# Designing a minibinder for a Bacteroidota DUF2268 domain-containing protein

The target, a DUF2268 domain-containing protein: MKRALILTFITLSFAKVISQEKSFPQKPIDSKFETSDIQNFWIAFDAYEDSDKNPFEGYIKNGTAGLQGFIRNRIISADSLLNMVIRRKQDYEKVRDIEEKIKDIEKKVKPYFYALEYWYPYTVYPPVYFVVGRFNTMGTISKNGLLIGAEMLNNNNFEYIPGLIVHESIHFQQKWPKGEKNLLQQSILEGAADFIAELITGTKLNGGTNRYGNKHKDNLCKEFLQVMHGNNFQDWLYGVSGKDDRPHDLGYWIGYEIVKAYFNKAEDKKLAVNHILNIEDYDRFLKESGYLEKYEEKVKKQ

The starting binder: EWQVRDDFSEEMKALVRALQQLSGEVDALEKEAAETGDGVEVRDDLKIARYIKYDMADIRKKLRELHAASQ

Predicted complex (target, then binder):
């Protein structure tokens, strides 16, 4: 039956996302923080100078499901990890006490998960894995849960980690658009995660970029209107800008401001959070926010 | 871009090799992201490449300092 076949293909794409939601705890009390990979890392780290074999083979082989999700493109291999450990040994040494700090992070995040349940009762709580990689990933999601690169934590960013965990948790709550995303969609998805994390934790995850964006708002909003249906993620979300002082993540800023404008206009704030997490039509959501309205009207004066 | 030279110190040679390896990782990530994929994988590939580029910038800065000191 054509309807059944179409539903099967759509379900396969959605089933990947839906299966992640179904397999995760649905109560804040059942959320889990997994830190065993950190102990295994330090065992290998202390052994590597005196070992005939690469001890990070054991670290990877015996790792949690979270660590397995951190291999592709991040750790890559035991040899790649060893090479990074040798080059940046002192940087890894700076996080020797990270397990104590992770216990403090867990104590801060658990109440935030209860706040998230208040705002969105349908929240799921994937395990939070703390793993050690090659200084290329501070936080991300995987099919198995949230992944935090413990080697990326330091005195300058430690206070932001609970907010980062809530940000990554929001990605498990969001309804993701089908197929390839454009810049508008991805900017709103990332900006919504920053906004709701700030709503819950009070943490401004992208404050410097947001200040730059607000200082250059008129030009950046005009530019964004011209490019937002394209796919320039490198200049707006994830890349490194070239020779100028312009942040490479201004899509987080403009997505945040769009979501904030939508939320501030809403009479029912809890219903607004539901809508923000379940956007069907991103152009309509943008229009309802009103954030770009004054930059859209200049063409029709005749 | 930087290449290994026989007159470089061992520290400089190691940094150039690290820079070349990381450059290859960025090229592979950006190629994978440019090919059609799921949104999560594209997002992650580009975020990883960003952090690698930060590390590469730090390596280039260190190489410039070491090279200037050797002149």
């Amino acid at each position: 039956m054509k309807r059944a076949l179409i539903l099967t293909f759509i379900t396969l794409s959605f089933a990947k996302v839906i299966s992640q939601e179904k397999s995760f705890p649905q109560k804040p009390i059942d959320s889990k923080f997994e830190t065993s990979d950190i102990q295994n890392f330090w065992i290998a780290f202390d052994a590597y100078e005196d070992s005939d074999k690469n001890p990070f083979e054991g670290y990877i082989k015996n790792g949690t499901a979270g660590l397995q999700g951190f291999i592709r493109n991040r750790i890559i291999s035991a040899d790649s990890l060893l090479n990074m450990v040798i080059r940046r040994k002192q940087d890894y040494e700076k996080v020797r006490d990270i397990e104590e700090k992770i216990k403090d992070i867990e104590k801060k995040v658990k109440p935030y998960f209860y706040a998230l349940e208040y705002w969105y009762p349908y929240t799921v709580y994937p395990p939070v894995y703390f793993v050690v990689g090659r200084f290329n990933t501070m936080g991300t999601i995987s099919k198995n849960g949230l992944l935090i690169g413990a080697e990326m934590l330091n005195n300058n960013n430690f206070e932001y980690i609970p907010g980062l965990i809530v940000h990554e948790s929001i990605h498990f709550q969001q309804k993701w658009p089908k197929g390839e995303k454009n810049l508008l969609q991805q900017s709103i998805l990332e900006g919504a995660a920053d906004f709701i994390a700030e709503l819950i934790t009070g943490t401004k995850l992208n404050g410097g970029t947001n200040r730059y964006g607000n200082k250059h708002k008129d030009n950046l909003c005009k530019e964004f209107l011209q490019v937002m249906h394209g796919n320039n993620f490198q200049d707006w979300l994830y890349g490194v800008s070239g020779k100028d002082d312009r942040p490479h993540d201004l899509g987080y800023w403009i997505g945040y401001e769009i979501v904030k404008a939508y939320f501030n206009k809403a009479e029912d704030k809890k219903l607004a959070v539901n809508h923000i997490l379940n956007i069907e039509d991103y152009d309509r959501f943008l229009k309802e926010s009103g954030y770009l309205e004054k930059y859209e009207e200049k063409v029709k004066k005749q | 871009e930087w290449q290994v030279r026989d007159d470089f110190s061992e520290e400089m040679k190691a940094l150039v090799r690290a820079l070349q390896q990381l450059s290859g990782e960025v090229d592979a990530l950006e190629k994978e992201a440019a090919e059609t994929g799921d949104g999560v994988e594209v997002r992650d590939d580009l975020k990883i490449a960003r952090y690698i580029k930060y590390d590469m910038a730090d390596i280039r800065k260190k190489l410039r300092e070491l090279h200037a000191a050797s002149q």

The binder has two helices joined by a loop. The second lies across a site that mixes charged target residues (R74, R87, R88, E168, E190) with nonpolar ones (I141, M152, F233, Y238, V240), while the first reaches target R72, N73, I76 and R134.

All structures and mutation effects here are computed, not measured. Each candidate is built from the incumbent, the best design so far, and compared with it.

## 1. T36H

Does T36H leave predicted binding better or worse? Far worse, so the starting design stays. Binder T36, in the loop, only grazes target E180, and with histidine there the complex has no reliable placement. So faint a contact does not explain the loss.

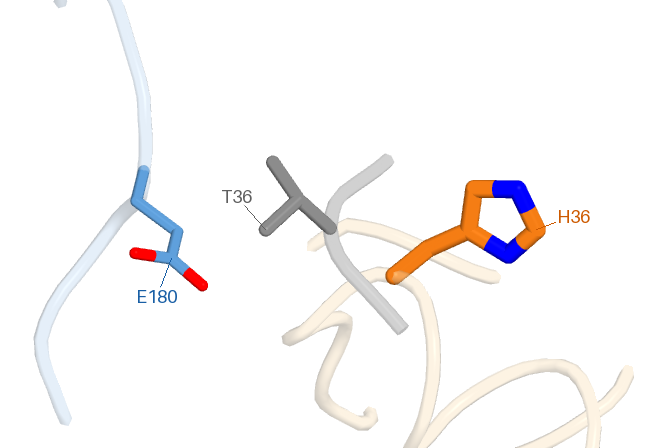
T36H near target E180, with the old side chain gray, the new one orange and target residues blue. Each close-up shows one of several predicted models, with close polar atoms joined by dashes; the text goes by what most predictions agree on, which may be fewer bonds.

## 2. V40L

Will V40L let the binder engage the target more strongly? No, much less strongly in the prediction, and it is dropped. Binder V40, early in the second helix, rests against target I141. Leucine yields no dependable pose, perhaps because its longer side chain crowds a spot that fits valine.

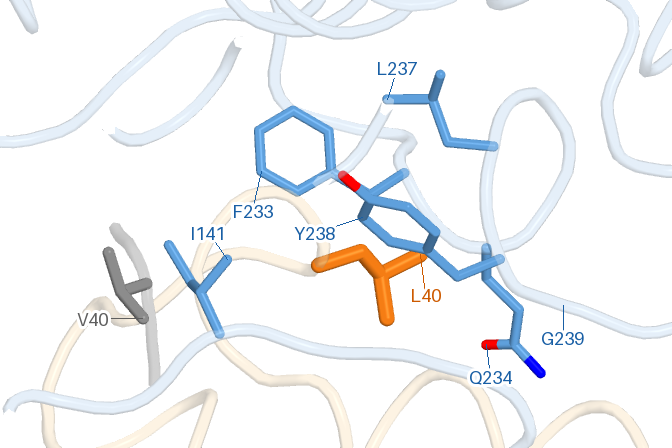
V40L with target I141, F233 and Y238.

## 3. T36I, D44E, R50K and I59T

Does a candidate with T36I, D44E, R50K and I59T bind more tightly? No; predicted binding is far weaker, and all four are discarded.

In the incumbent, binder D44 forms a salt bridge with target R74 and a hydrogen bond with T140. Binder R50 lies against target Y238, V240 and H248, binder I59 meets target R87, and the loop's T36 hardly participates. D44E and R50K preserve charge but alter reach and shape, which may matter. The candidate's placement is uncertain, however, and no single mutation can be blamed.

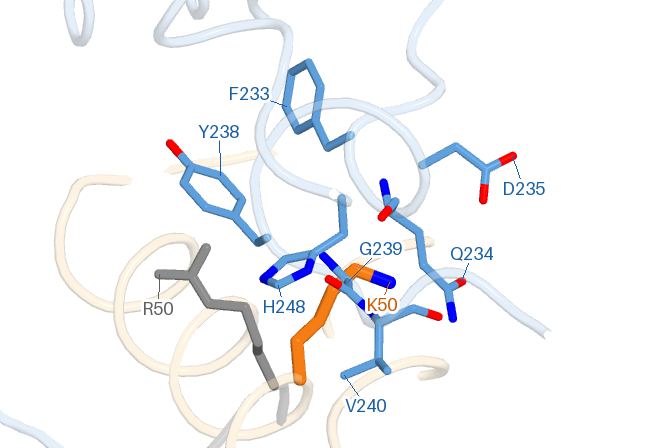
R50K with target Y238, V240 and H248.

## 4. L15F, E30D, R43I and Y54V

Does the combination of L15F, E30D, R43I and Y54V outperform the incumbent? No, it is predicted to underperform badly and is set aside.

Binder R43 forms salt bridges with target E168 and E190, hydrogen-bonds to T140 and H171, and leans on Y238. Isoleucine cannot supply those polar bonds, making it a plausible but unproven cause. The other mutations alter binder E30's hydrogen bond to target Q234, Y54's contact with target V240 and L15's faint approach to target R87. No trustworthy pose emerges.

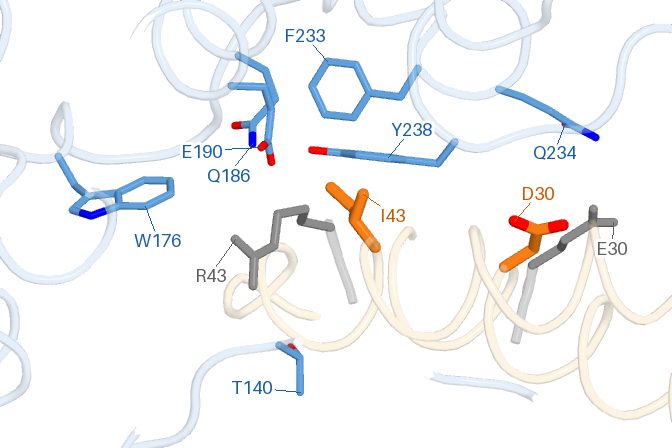
R43I and E30D with target T140, E190, Q234 and Y238.

## 5. H67Q

Is modelled binding better or worse with H67Q? Better, and this candidate becomes the incumbent. Position 67, near the end of the binder's second helix, makes no lasting target contact as either residue. Elsewhere, binder K47 loses contact with target Y238. The contacts do not account for the gain, though glutamine may suit the helix better.

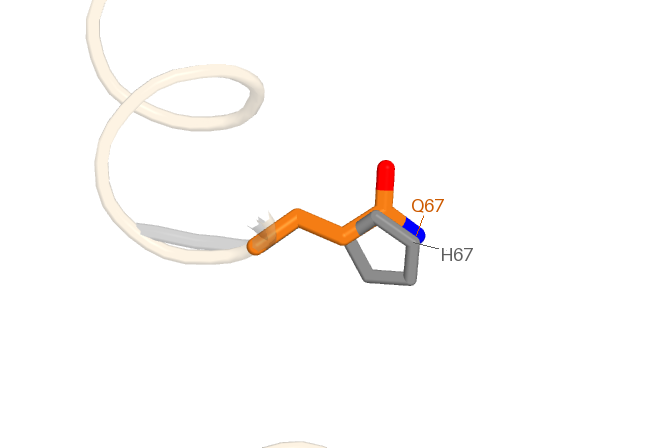
H67Q, with no target residue close enough to draw.

## 6. Y54L

Will Y54L strengthen the binder's hold? No, the predicted hold is far weaker, and the incumbent stands. Binder Y54, in the second helix, meets target V240 in the starting design but has no consistent partner in the incumbent. The leucine candidate cannot be placed reliably, and no lost contact explains why.

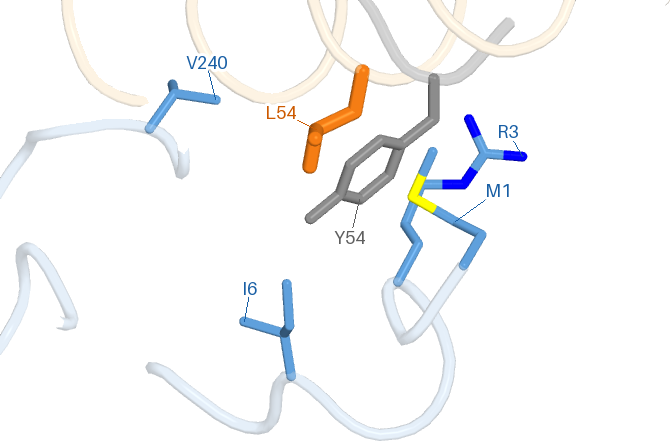
Y54L with target V240, M1, R3 and I6.

## 7. A33R

Does the A33R candidate bind more tightly than the incumbent? Yes, it is predicted to bind much more tightly, and it takes over. Neither alanine nor arginine at this first-helix position keeps a target contact. In the second helix, though, binder K47 and R50 settle against target Y238, and R50 gains a hydrogen bond to the backbone of target G239. The benefit therefore seems indirect.

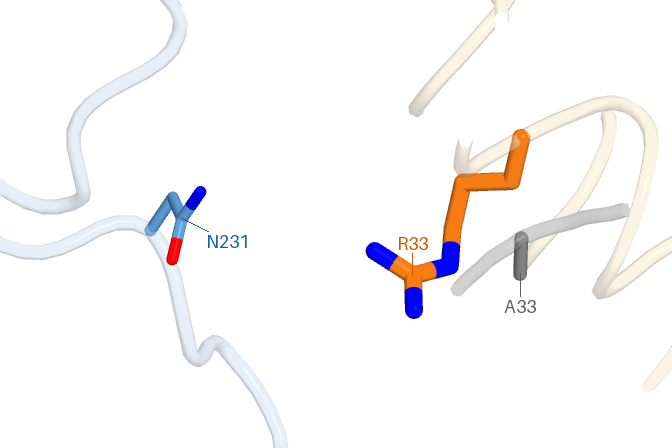
A33R near target N231.

## 8. G24A, R33A, V42M and Y54L

Do G24A, R33A, V42M and Y54L together outperform the incumbent? Yes, in predicted binding they do, and all four are carried forward alongside H67Q.

Binder V42 touches only target F233, whereas the longer, flexible methionine also reaches K181 and Q186. Binder positions 24 and 33 make no regular contact before or after, although alanine generally favors a helix more than glycine does. Binder Y54 has regained its contact with target V240, which leucine gives up. Elsewhere, binder E41 gains a salt bridge with target R72, and binder Y51 adds target T137.

M42 is an appealing explanation, but its effect is not isolated. The improvement comes despite undoing A33R and including Y54L, so those earlier results appear to depend on the surrounding sequence.

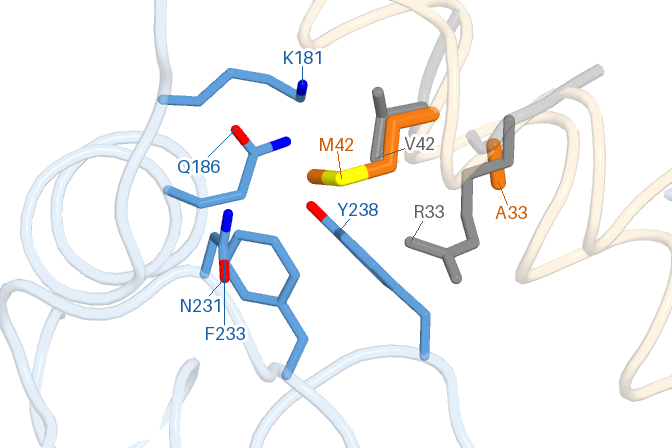
V42M and R33A with target K181, Q186, N231 and F233.

## 9. E41R

Does E41R make predicted binding better or worse? Neither; it looks about equal, and E41 stays. This second-helix mutation replaces a salt bridge to target R72 with two neighboring positive charges, and binder E32 loses its hydrogen bond to target N73. The tolerance suggests that the E41 bridge contributes little.

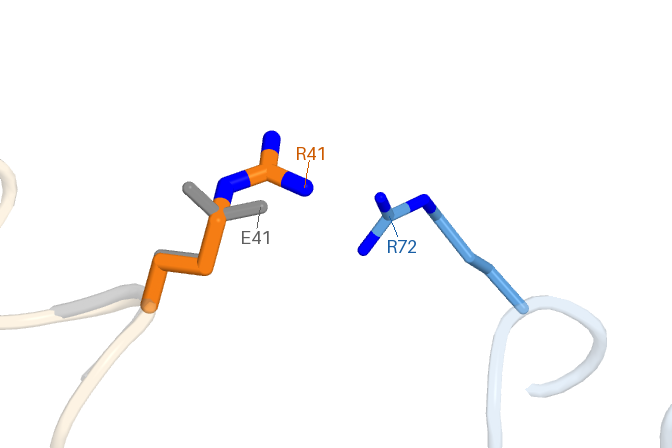
E41R beside target R72.

## 10. L46E

Will L46E make the binder engage more strongly? No, modelled engagement is far weaker, so leucine is kept. Binder L46 sits against target Y238 from the second helix. Glutamate leaves no credible pose, probably because a charge is costly where a nonpolar side chain covers an aromatic ring.

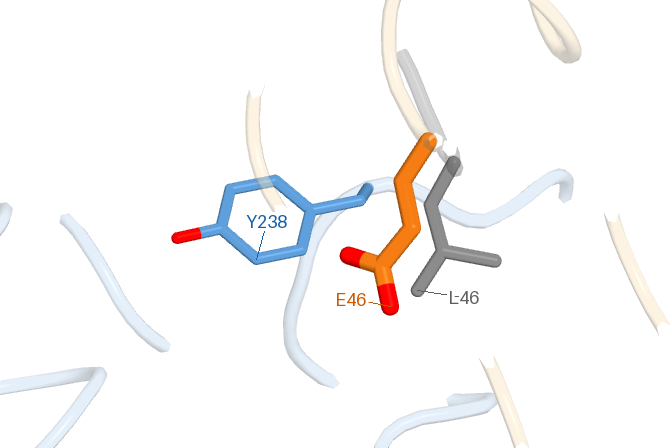
L46E beside target Y238.

## 11. E25W, L29S, G37L and D55A

Does a candidate carrying E25W, L29S, G37L and D55A bind more tightly? No; binding is predicted to be weaker, and it is not retained.

The binder adopts a different pose. Its position 25 trades target I76 and a salt bridge with R134 for G202. Its position 55 trades salt bridges with target R87 and R88 for A115 and Y118. Binder S29 lacks leucine's contact with target N73, and the loop's L37 lacks glycine's light touch on target G179 and K181. The lost bridges may help fix the original orientation, but the four effects cannot be separated.

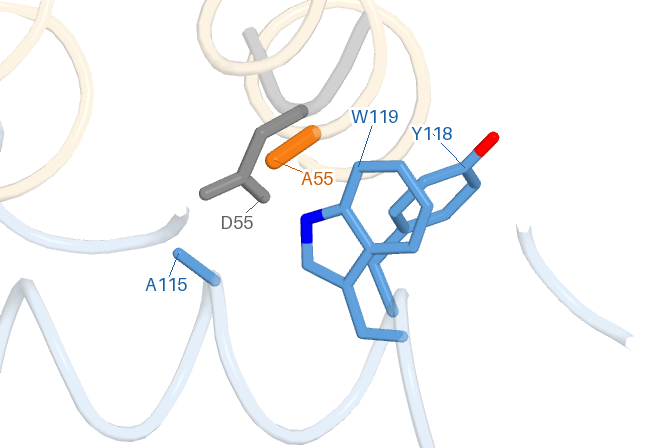
D55A with target A115, Y118 and W119.

## 12. I59P

Does the I59P candidate outperform the incumbent? No, it underperforms in the prediction, and I59 remains. Binder I59 lies against target R87, which proline only brushes. Binder Y51 also loses target T137, while binder R50 gains target H248. Proline lacks the backbone NH that a helix needs, so it may distort the second helix as well as shrink the contact.

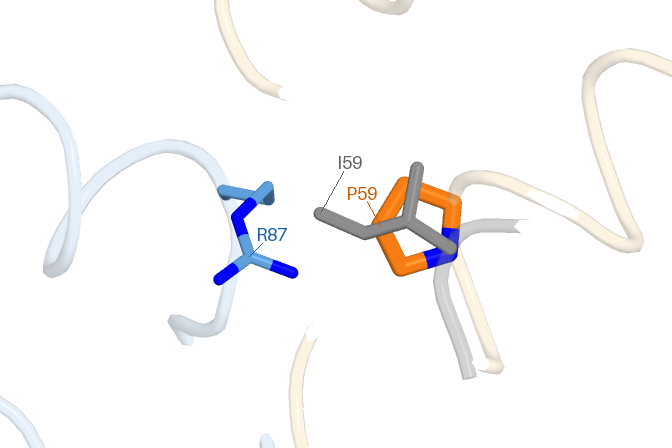
I59P beside target R87.

## 13. Y51L

Is the binder expected to bind better or worse with Y51L? About the same, so the incumbent keeps its place. From the second helix, tyrosine and leucine both contact target N136, T137 and M152. This patch appears to need nonpolar bulk rather than tyrosine's ring or hydroxyl.

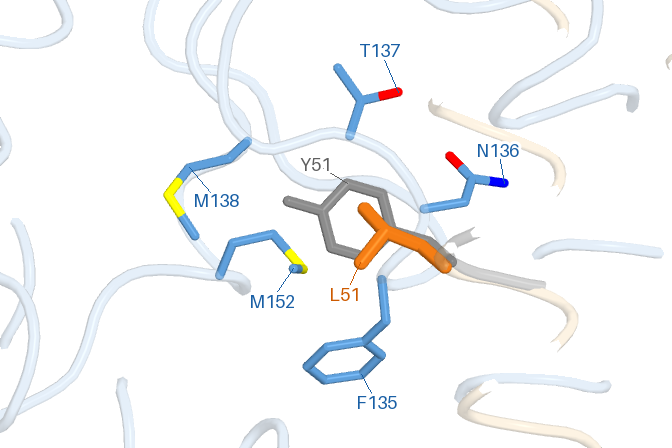
Y51L with target N136, T137 and M152.

## 14. L22P, R43K, Y51K and I59Y

Will L22P, R43K, Y51K and I59Y tighten the interaction? No, the computed interaction is far weaker, and none is adopted.

The candidate has no convincing placement, and each mutation is suspect. Proline may disrupt the first helix, where binder L22 skims target R87 and R134. Lysine may not bridge target E168 and E190 as binder R43 does. Y51K brings a charge toward target M152, and I59Y adds bulk beside target R87.

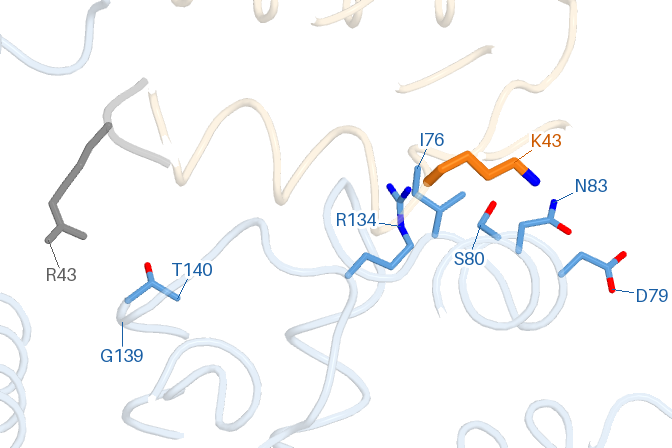
R43K with target R134, G139 and T140.

## What does this target want from a binder?

The best design is candidate 8: EWQVRDDFSEEMKALVRALQQLSAEVDALEKEAAETGDGVEMRDDLKIARYIKLDMADIRKKLRELQAASQ

It differs from the start by G24A, V42M, Y54L and H67Q, and is predicted to bind far better, with a confidently modelled interface.

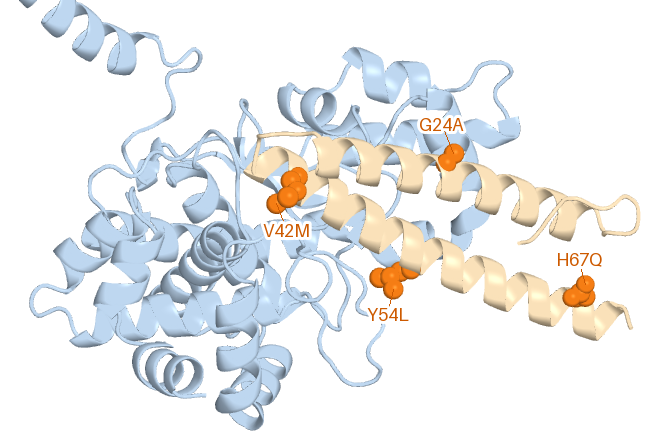
The final complex, with the target pale blue, the binder pale orange and the changed side chains as orange spheres.

The predictions favor an intact second helix carrying most of the interface. Its nonpolar positions are binder V40 against target I141 and W176, binder M42 against target F233, binder L46 against target Y238, and binder I59 against target R87. Binder position 51 accepts tyrosine or leucine.

The favored design also matches charges: binder R43 with target E168 and E190, binder R50 with target D249, and the binder's acidic E25, D44 and D55 with target R134, R74 and the R87/R88 pair, respectively. These binder residues are changed only in groups, so their individual importance remains an inference. The charge at binder position 41 seems to matter little.

The predictions argue against glutamate at binder position 46, leucine at 40, histidine at 36 and proline at 59. They also show that positions without lasting target contacts can matter, and that a mutation's value may shift with the rest of the sequence.